The target is the USG-1 protein homolog (usg) of Azotobacter vinelandii: MSPAIDIAIVGATGTVGAAIVEILEERDFPVGQLHLLASPASAGKSVSFKGRNLRVKSIEAFDFAQVRLVFFAAGQAVTRQYASQARAAGCMLVDLSGALPLQQAPRVVAEVNPQVLEKLEAPCQVTSPASQVVALALALAPLRPLVRWRHLGVTACLPVSSLGREGVAELARQTTELLNGRPPKPRFFDRQIAFNLLGRVGDSDTAGHTGLERRLVEESRQVLDAPELKISVTCLMAPVFFGDSLSLAVQASQAIDPSAVRAALERAPGLELIEPDDCPTVIGDAVGQDVAYVGRVRTGVDDACELDLWIASDNVRKGSALNAVQLAELLIKQGR

The starting design is a helical minibinder of 97 residues: SEDQVMELFYRALRIWFIAFRLMRQGDKEGAIKKLEEALKIFEEIKRLDPSNPEIKELLKIIDELIEEVKRGDPNALEKVEEFLTELFEIFYELMES

Structure prediction before any mutation:
Amino acid sequence: MSPAIDIAIVGATGTVGAAIVEILEERDFPVGQLHLLASPASAGKSVSFKGRNLRVKSIEAFDFAQVRLVFFAAGQAVTRQYASQARAAGCMLVDLSGALPLQQAPRVVAEVNPQVLEKLEAPCQVTSPASQVVALALALAPLRPLVRWRHLGVTACLPVSSLGREGVAELARQTTELLNGRPPKPRFFDRQIAFNLLGRVGDSDTAGHTGLERRLVEESRQVLDAPELKISVTCLMAPVFFGDSLSLAVQASQAIDPSAVRAALERAPGLELIEPDDCPTVIGDAVGQDVAYVGRVRTGVDDACELDLWIASDNVRKGSALNAVQLAELLIKQGR
Amino acid sequence: SEDQVMELFYRALRIWFIAFRLMRQGDKEGAIKKLEEALKIFEEIKRLDPSNPEIKELLKIIDELIEEVKRGDPNALEKVEEFLTELFEIFYELMES
Repeated sequence: MSPAIDIAIVGATGTVGAAIVEILEERDFPVGQLHLLASPASAGKSVSFKGRNLRVKSIEAFDFAQVRLVFFAAGQAVTRQYASQARAAGCMLVDLSGALPLQQAPRVVAEVNPQVLEKLEAPCQVTSPASQVVALALALAPLRPLVRWRHLGVTACLPVSSLGREGVAELARQTTELLNGRPPKPRFFDRQIAFNLLGRVGDSDTAGHTGLERRLVEESRQVLDAPELKISVTCLMAPVFFGDSLSLAVQASQAIDPSAVRAALERAPGLELIEPDDCPTVIGDAVGQDVAYVGRVRTGVDDACELDLWIASDNVRKGSALNAVQLAELLIKQGR
Repeated sequence: SEDQVMELFYRALRIWFIAFRLMRQGDKEGAIKKLEEALKIFEEIKRLDPSNPEIKELLKIIDELIEEVKRGDPNALEKVEEFLTELFEIFYELMES
């Protein structure tokens, strides 16, 4: 029996923060006191946990000495502002924002590189990586022993829920406007997203890459323990409410055996391999589930050294909140 | 508030997608459980606008859908689609007010 642990969730009223609360209850995590933190504007809301109503508190006055574990499930600015206080108070940190440096708070996917947690100096800081990195790492890590990789191409189709409730609201609003014969009025996006695709998520830097695209490159290298792997990423916004969909193209130094790949994927933890004649979808398979789904596993049209596959995964649950809770479970099991 | 409406819409929409998958897979007990969770959300929405006839209609649709799922009615999937249309309309109206 693990002893109860006092916990703070920063960003508890956001989509990921709310999912963390739900998952802590579902998995019967050994929660002592649970402190739900948010901006002053969100303070005072009531959240149910194990039959009790908990009030959301303002983070501004919170004393982190009260807790041993902090989930940072708000934006990067909030993590940058409060992480030092939490660490100085002796807290373990699980950051979901990616604001902390890779060397200070390594990116960990519970089923892929959990041994990284054993090497952390106390108080431990760890990052649950971008949801797309969680998904791709679950599929690609089992394949690392099979071939030597030269390049990874990623096209990530993001759902509007990756931008929170406002993104979901905007897609719904524009859809309703169009179906009622009215011109859509973009309010959250700078243009129509309903029945459309936006080939860029966020602002580009001077070299033309977005922060998210660079984050996916950096985090994937660390999680896969492949610092020299060349990675090409395009993130697009799809008119989809929930679930990440990824197209992956792996180029190897040698011919790839599809039978060996499928066997490795069938054994892979956190992953479900779909029937060869089918393709996973976020709606049909992934949303609400604790695993990522992989399918369309095949070699290149003209290249036996290329492997192509498709992933569907729940960006909020497995890709974010669930992985973060799994990291906390591992830390507790290690006596941290 | 506008944040409350967006939160409740988010939760309801996510539940709808999960229930739809469960119904297509033939998991009646799972689908009923999710639809009952949706009822709780719409009771919260009702408190935001207690006299709204469209919210009352949506609650009726969910109740009817639960009964259709229990008896294995092949029209239950069409009712799920009707639910989504009503959900979007109610959300749109609440956000405009």

The site combines a helical surface, including target residues R165 to E177, with loops carrying F241, F242 and I283 to Q289. The binder's first helix lies across both. Its M6, F9 and Y10 meet the helical surface, L13 and F17 cover the target phenylalanines, R14 forms a salt bridge with target D314, and I18 and R21 reach the loop around target V287. From the binder's fourth helix, F88, F91 and Y92 line the helical surface, while E96 pairs with target R187.

Every structure and outcome described here is computed rather than measured. Each mutant is compared with the baseline, the best design up to that point, and all substitutions are in the binder.

Q: What does L39K/I61K do to the starting design?

A: It ranks far lower, and the baseline stays. L39 in helix 2 and I61 in helix 3 have no steady contact with the target, yet with lysines there the binder can no longer be placed reliably. Trading hydrophobic side chains for charged ones may weaken this version of the fold, though the effect cannot be assigned to either substitution.

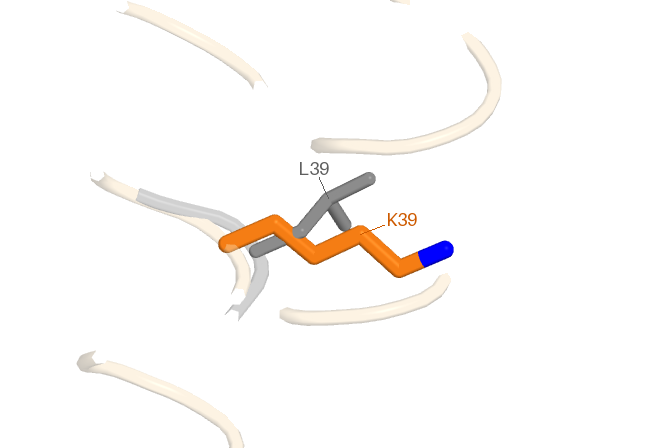
The binder's L39K substitution, old side chain in gray and new in orange, with no target residue (blue in close-ups) near enough to be drawn. These views use one predicted model apiece and draw its polar contacts as dashes; only those that persist from model to model count as bonds in the text.

Q: How does V5L, in helix 1, fare?

A: It is predicted to stabilize the complex and becomes the baseline. Neither valine nor leucine holds a contact with the target. Elsewhere, binder R21 loses its hydrogen bond to the backbone of target D285, and binder E96 comes near the like charge of target E177. Neither shift explains a gain. Leucine favors helices more than the branched valine does, so the benefit may lie within the binder.

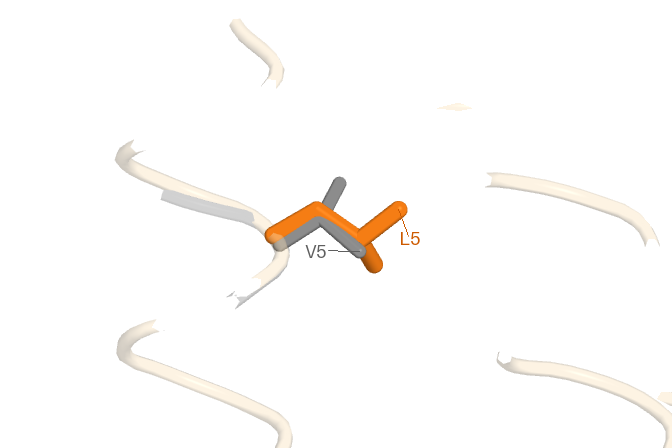
V5L on the binder, with no target residue close enough to show.

Q: What about L5V/I61K/F91L?

A: This mutant ranks far below the baseline and is dropped. It restores the valine, puts a lysine in helix 3 and removes the F91 ring that rests against target A169 and A172. Alanines leave room for a broad side chain, which leucine may fill less well. However, no dependable bound arrangement emerges, so the new contacts are unknown, and no single substitution can be blamed.

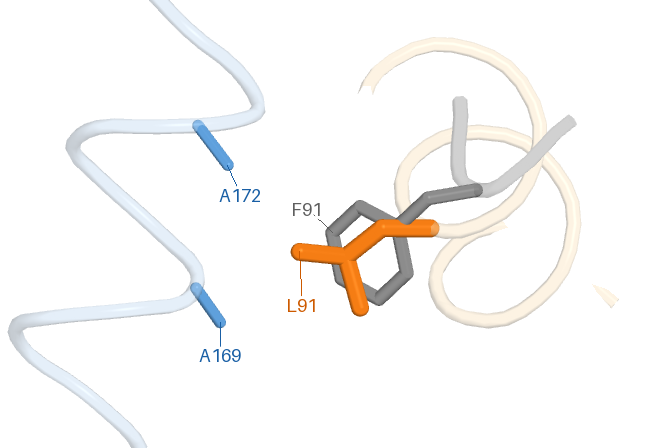
The binder's F91L substitution beside target A169 and A172.

Q: What happens with R24M, in helix 1?

A: The prediction is a less stable complex, so R24 stays. Neither side chain engages the target steadily. Other changes even look helpful: binder R14 reaches target V316, binder F88 meets target T175, binder E89 hydrogen-bonds to target N180, and binder E96 is no longer close to target E177. The contacts do not account for the decline.

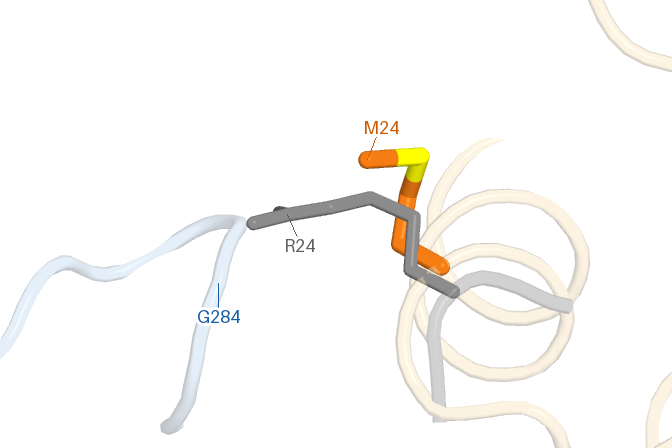
R24M on the binder, shown with target G284.

Q: Does L59V/I61K change the ranking?

A: It ranks about the same and is not carried forward. Both helix 3 positions lack steady target contacts before and after. Binder Y92 picks up target R182, while binder F88 lets go of target A172. A lysine at position 61 is therefore not always damaging.

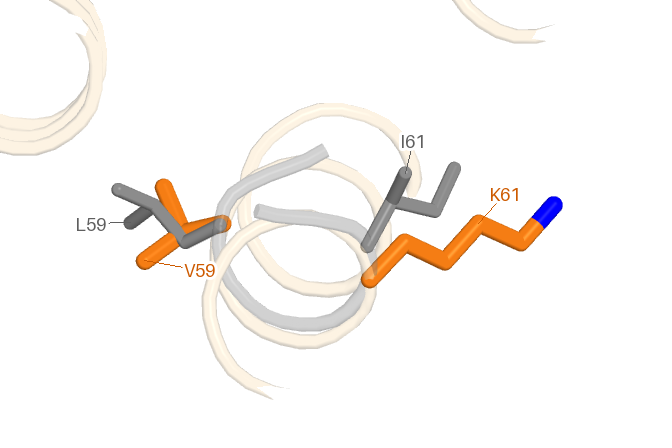
The binder's L59V/I61K substitutions, with no target residue in drawing range.

Q: What is the effect of A12F/I45F?

A: The pair ranks higher, and both substitutions join V5L in the baseline. Position 12 in helix 1 and position 45 in helix 2 make no lasting target contact in either form. The additions appear on helix 4, where binder E89 hydrogen-bonds to target N180 and binder M95 leans against target R173. The larger side chains may fill space between the binder's helices and adjust how helix 4 is presented, but this mutant does not separate their roles.

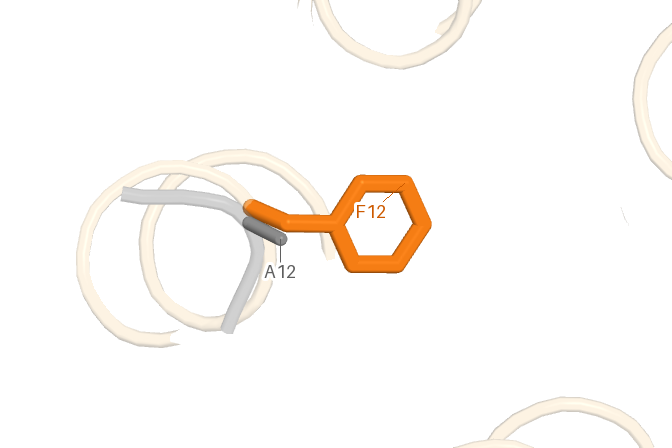
A12F on the binder, with no target residue near enough to appear.

Q: How does I61K do alone on this baseline?

A: The ranking is essentially unchanged, and I61 is retained. Like the isoleucine, the lysine has no steady partner on the target. The earlier large losses involving I61K presumably depend on the accompanying substitutions or on a less forgiving background.

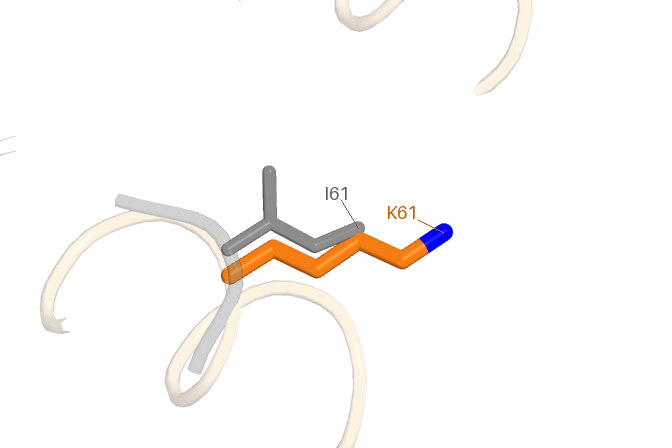
The binder's I61K substitution, too far from the target for any of its residues to be drawn.

Q: And L39K/L59V/I61K together?

A: They are predicted to destabilize the complex slightly, so the baseline holds. None of these positions gains or loses a steady target contact. The same two lysines cost the starting design far more, which suggests that the present fold is more tolerant, although L59V also differs between the two cases.

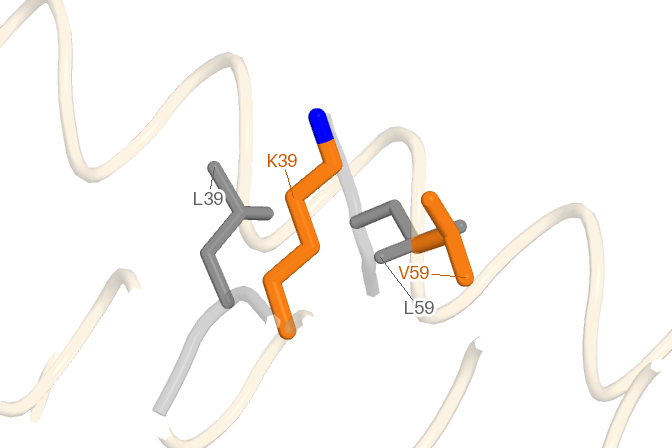
L39K and L59V on the binder, with no target residue close enough to include.

Q: Where does E7M/L39K/F45I rank?

A: It comes out about level with the baseline and is not adopted. In helix 1, E7 lies against target R165, and methionine keeps that contact while also reaching target T15. Positions 39 and 45 remain without steady target partners. Binder F91 gains contact with target R173, and binder Y92 loses a hydrogen bond to target R182. Reversing I45F at no evident cost hints that F12 matters more than F45, but the other substitutions could mask a loss.

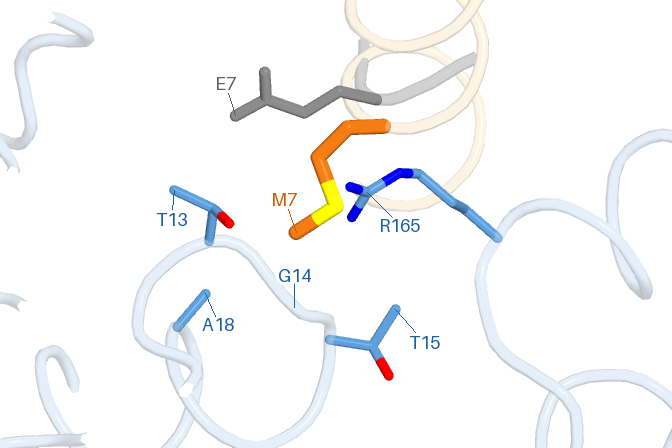
The binder's E7M substitution among target T13, G14, T15, A18 and R165.

Q: What does E7M do by itself?

A: Predicted stability hardly moves, and E7 stays. Methionine again touches target T15 as well as R165. Farther along the helix, binder I18 loses target G288, and binder R21 no longer rests against target D285 and Q289. A gain at one end of the helix may be offset at the other.

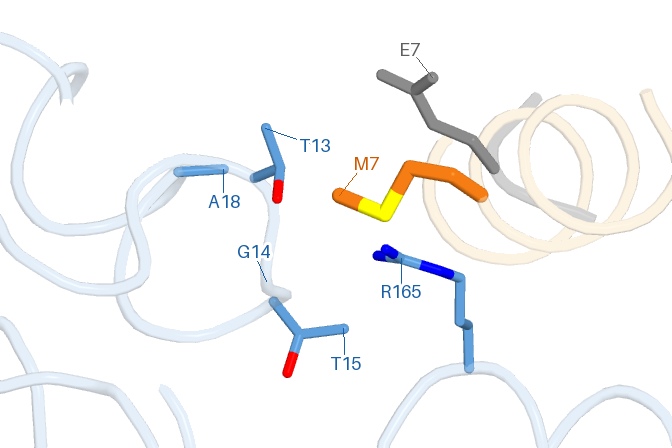
E7M on the binder, with target R165, T15 and nearby T13, G14 and A18.

Q: What follows from E89H, in helix 4?

A: The mutant ranks about the same, leaving the baseline as it is. Histidine gives up the glutamate's hydrogen bond to target N180 and finds no steady replacement, and binder M95 parts from target R173. Both contacts arrived with A12F/I45F, so they are probably not the main source of that improvement.

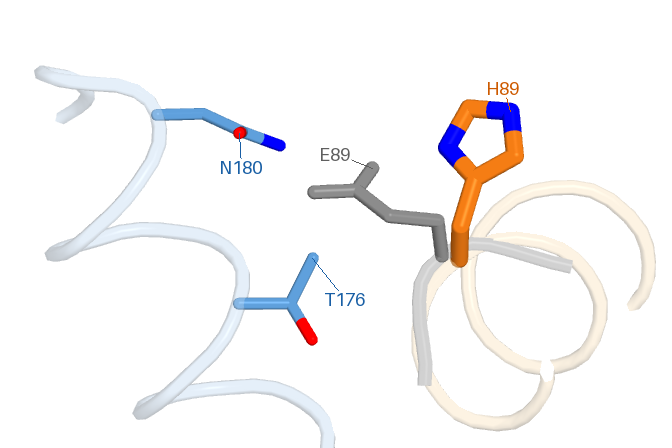
The binder's E89H substitution near target T176 and N180.

Q: How does Q4E compare with the baseline?

A: It ranks slightly higher and is carried forward. Neither residue has a steady target contact, so the interface offers no explanation. A negative charge near the start of a helix can interact favorably with the helix dipole, which may steady helix 1.

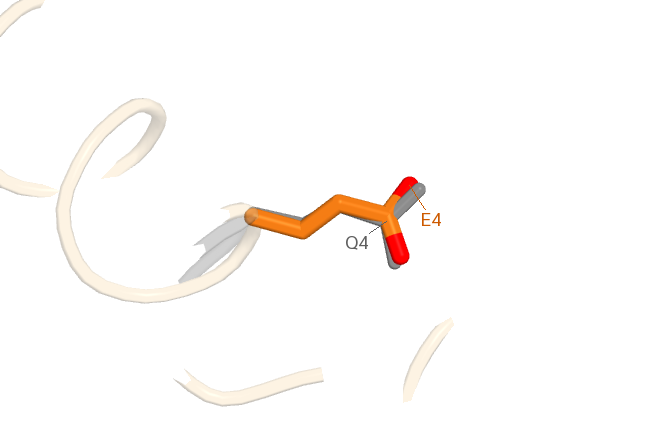
Q4E on the binder, with no target residue within drawing distance.

Q: What does R21Y do, in helix 1?

A: It is predicted to destabilize the complex, and R21 is kept. Tyrosine still lies against target G284, D285 and Q289, but lacks arginine's hydrogen bond to the backbone of target V287. Elsewhere, binder R14 gains target V316, and binder Y92 loses a hydrogen bond to target E177. Arginine's reach, positive charge and hydrogen-bond donors plausibly suit a loop offering backbone carbonyls and an aspartate.

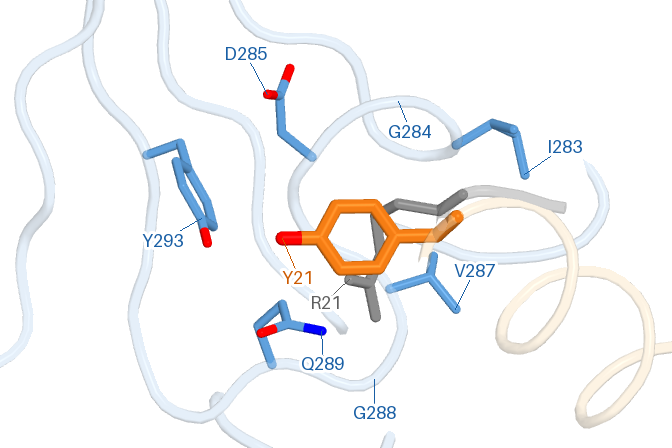
The binder's R21Y substitution with target residues including G284, D285, V287, Q289 and Y293.

Q: What is the result of M6L/L13N/R21H, all in helix 1?

A: The mutant falls far below the baseline and is discarded. Where M6 sits against target R165, E166 and A169, leucine only grazes them. L13 covers target F241 and F242, whereas the polar asparagine keeps just F242. Histidine loses the bond to target V287 but hydrogen-bonds to target Q289 and the backbone of G284 and D285.

The rest of the interface shifts too. Binder F9 and R14 gain target A169 and V316 respectively, binder F88 trades contact with target T175 for a backbone hydrogen bond with T176, and binder E89 and Y92 lose their bonds to target N180 and E177. Poorer hydrophobic coverage may outweigh the new hydrogen bonds, though none of these substitutions is tested alone.

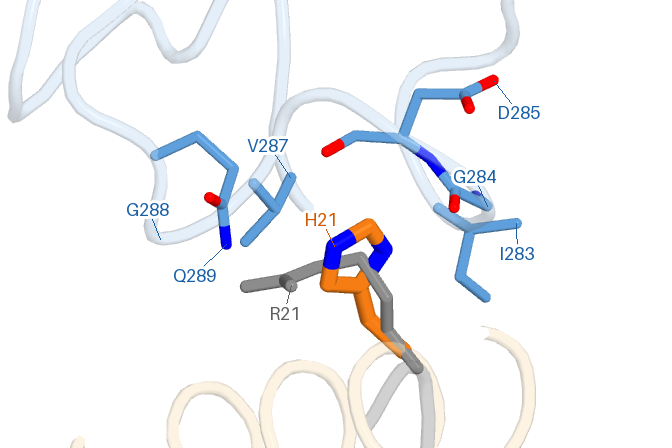
R21H on the binder, facing target I283, G284, D285, V287, G288 and Q289.

The best design overall carries Q4E/V5L/A12F/I45F, ranks far higher than the start and has a confidently predicted interface: SEDELMELFYRFLRIWFIAFRLMRQGDKEGAIKKLEEALKIFEEFKRLDPSNPEIKELLKIIDELIEEVKRGDPNALEKVEEFLTELFEIFYELMES

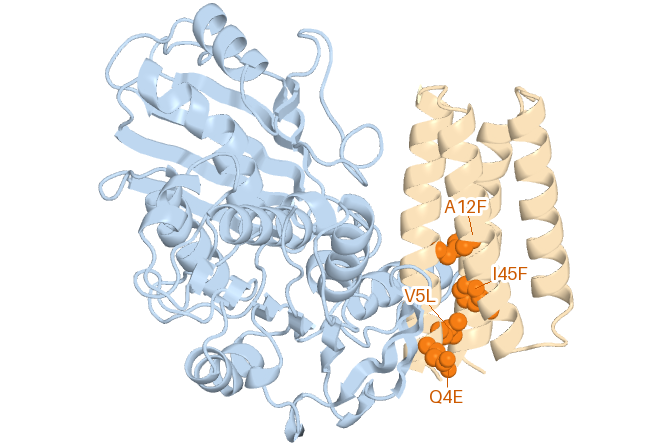
The whole final complex, with the target in pale blue, the binder in pale orange and side chains that differ from the start as orange spheres.

The predictions favor a binder whose first and fourth helices carry the interface. On helix 1, that means hydrophobic or aromatic side chains at Y10, L13 and F17 around target F241 and F242, with F9 against target V168 and A172 and a long, flexible M6 along target R165, E166 and A169. Binder I18 and F20 add nonpolar contact with the loop containing target I283 and V287. Arginines supply polar contacts, R14 to target D314 and R21 to the backbone of target V287.

On helix 4, aromatic F88, F91 and Y92 cover the target helix from A169 to E177, and acidic E96 pairs with target R187, while the hydrogen bond from binder E89 appears dispensable. Most of these interface positions are never varied alone, so their preferences are inferred from modelled contacts.

The predictions disfavor tyrosine at binder position 21, methionine at 24, and the combined replacement of M6, L13 and R21 with shorter or more polar residues. They also caution against lysines at both 39 and 61, whose cost depends on the background. Every retained substitution lacks steady target contact, so the favored course is to preserve the binding face and refine the helices that support it.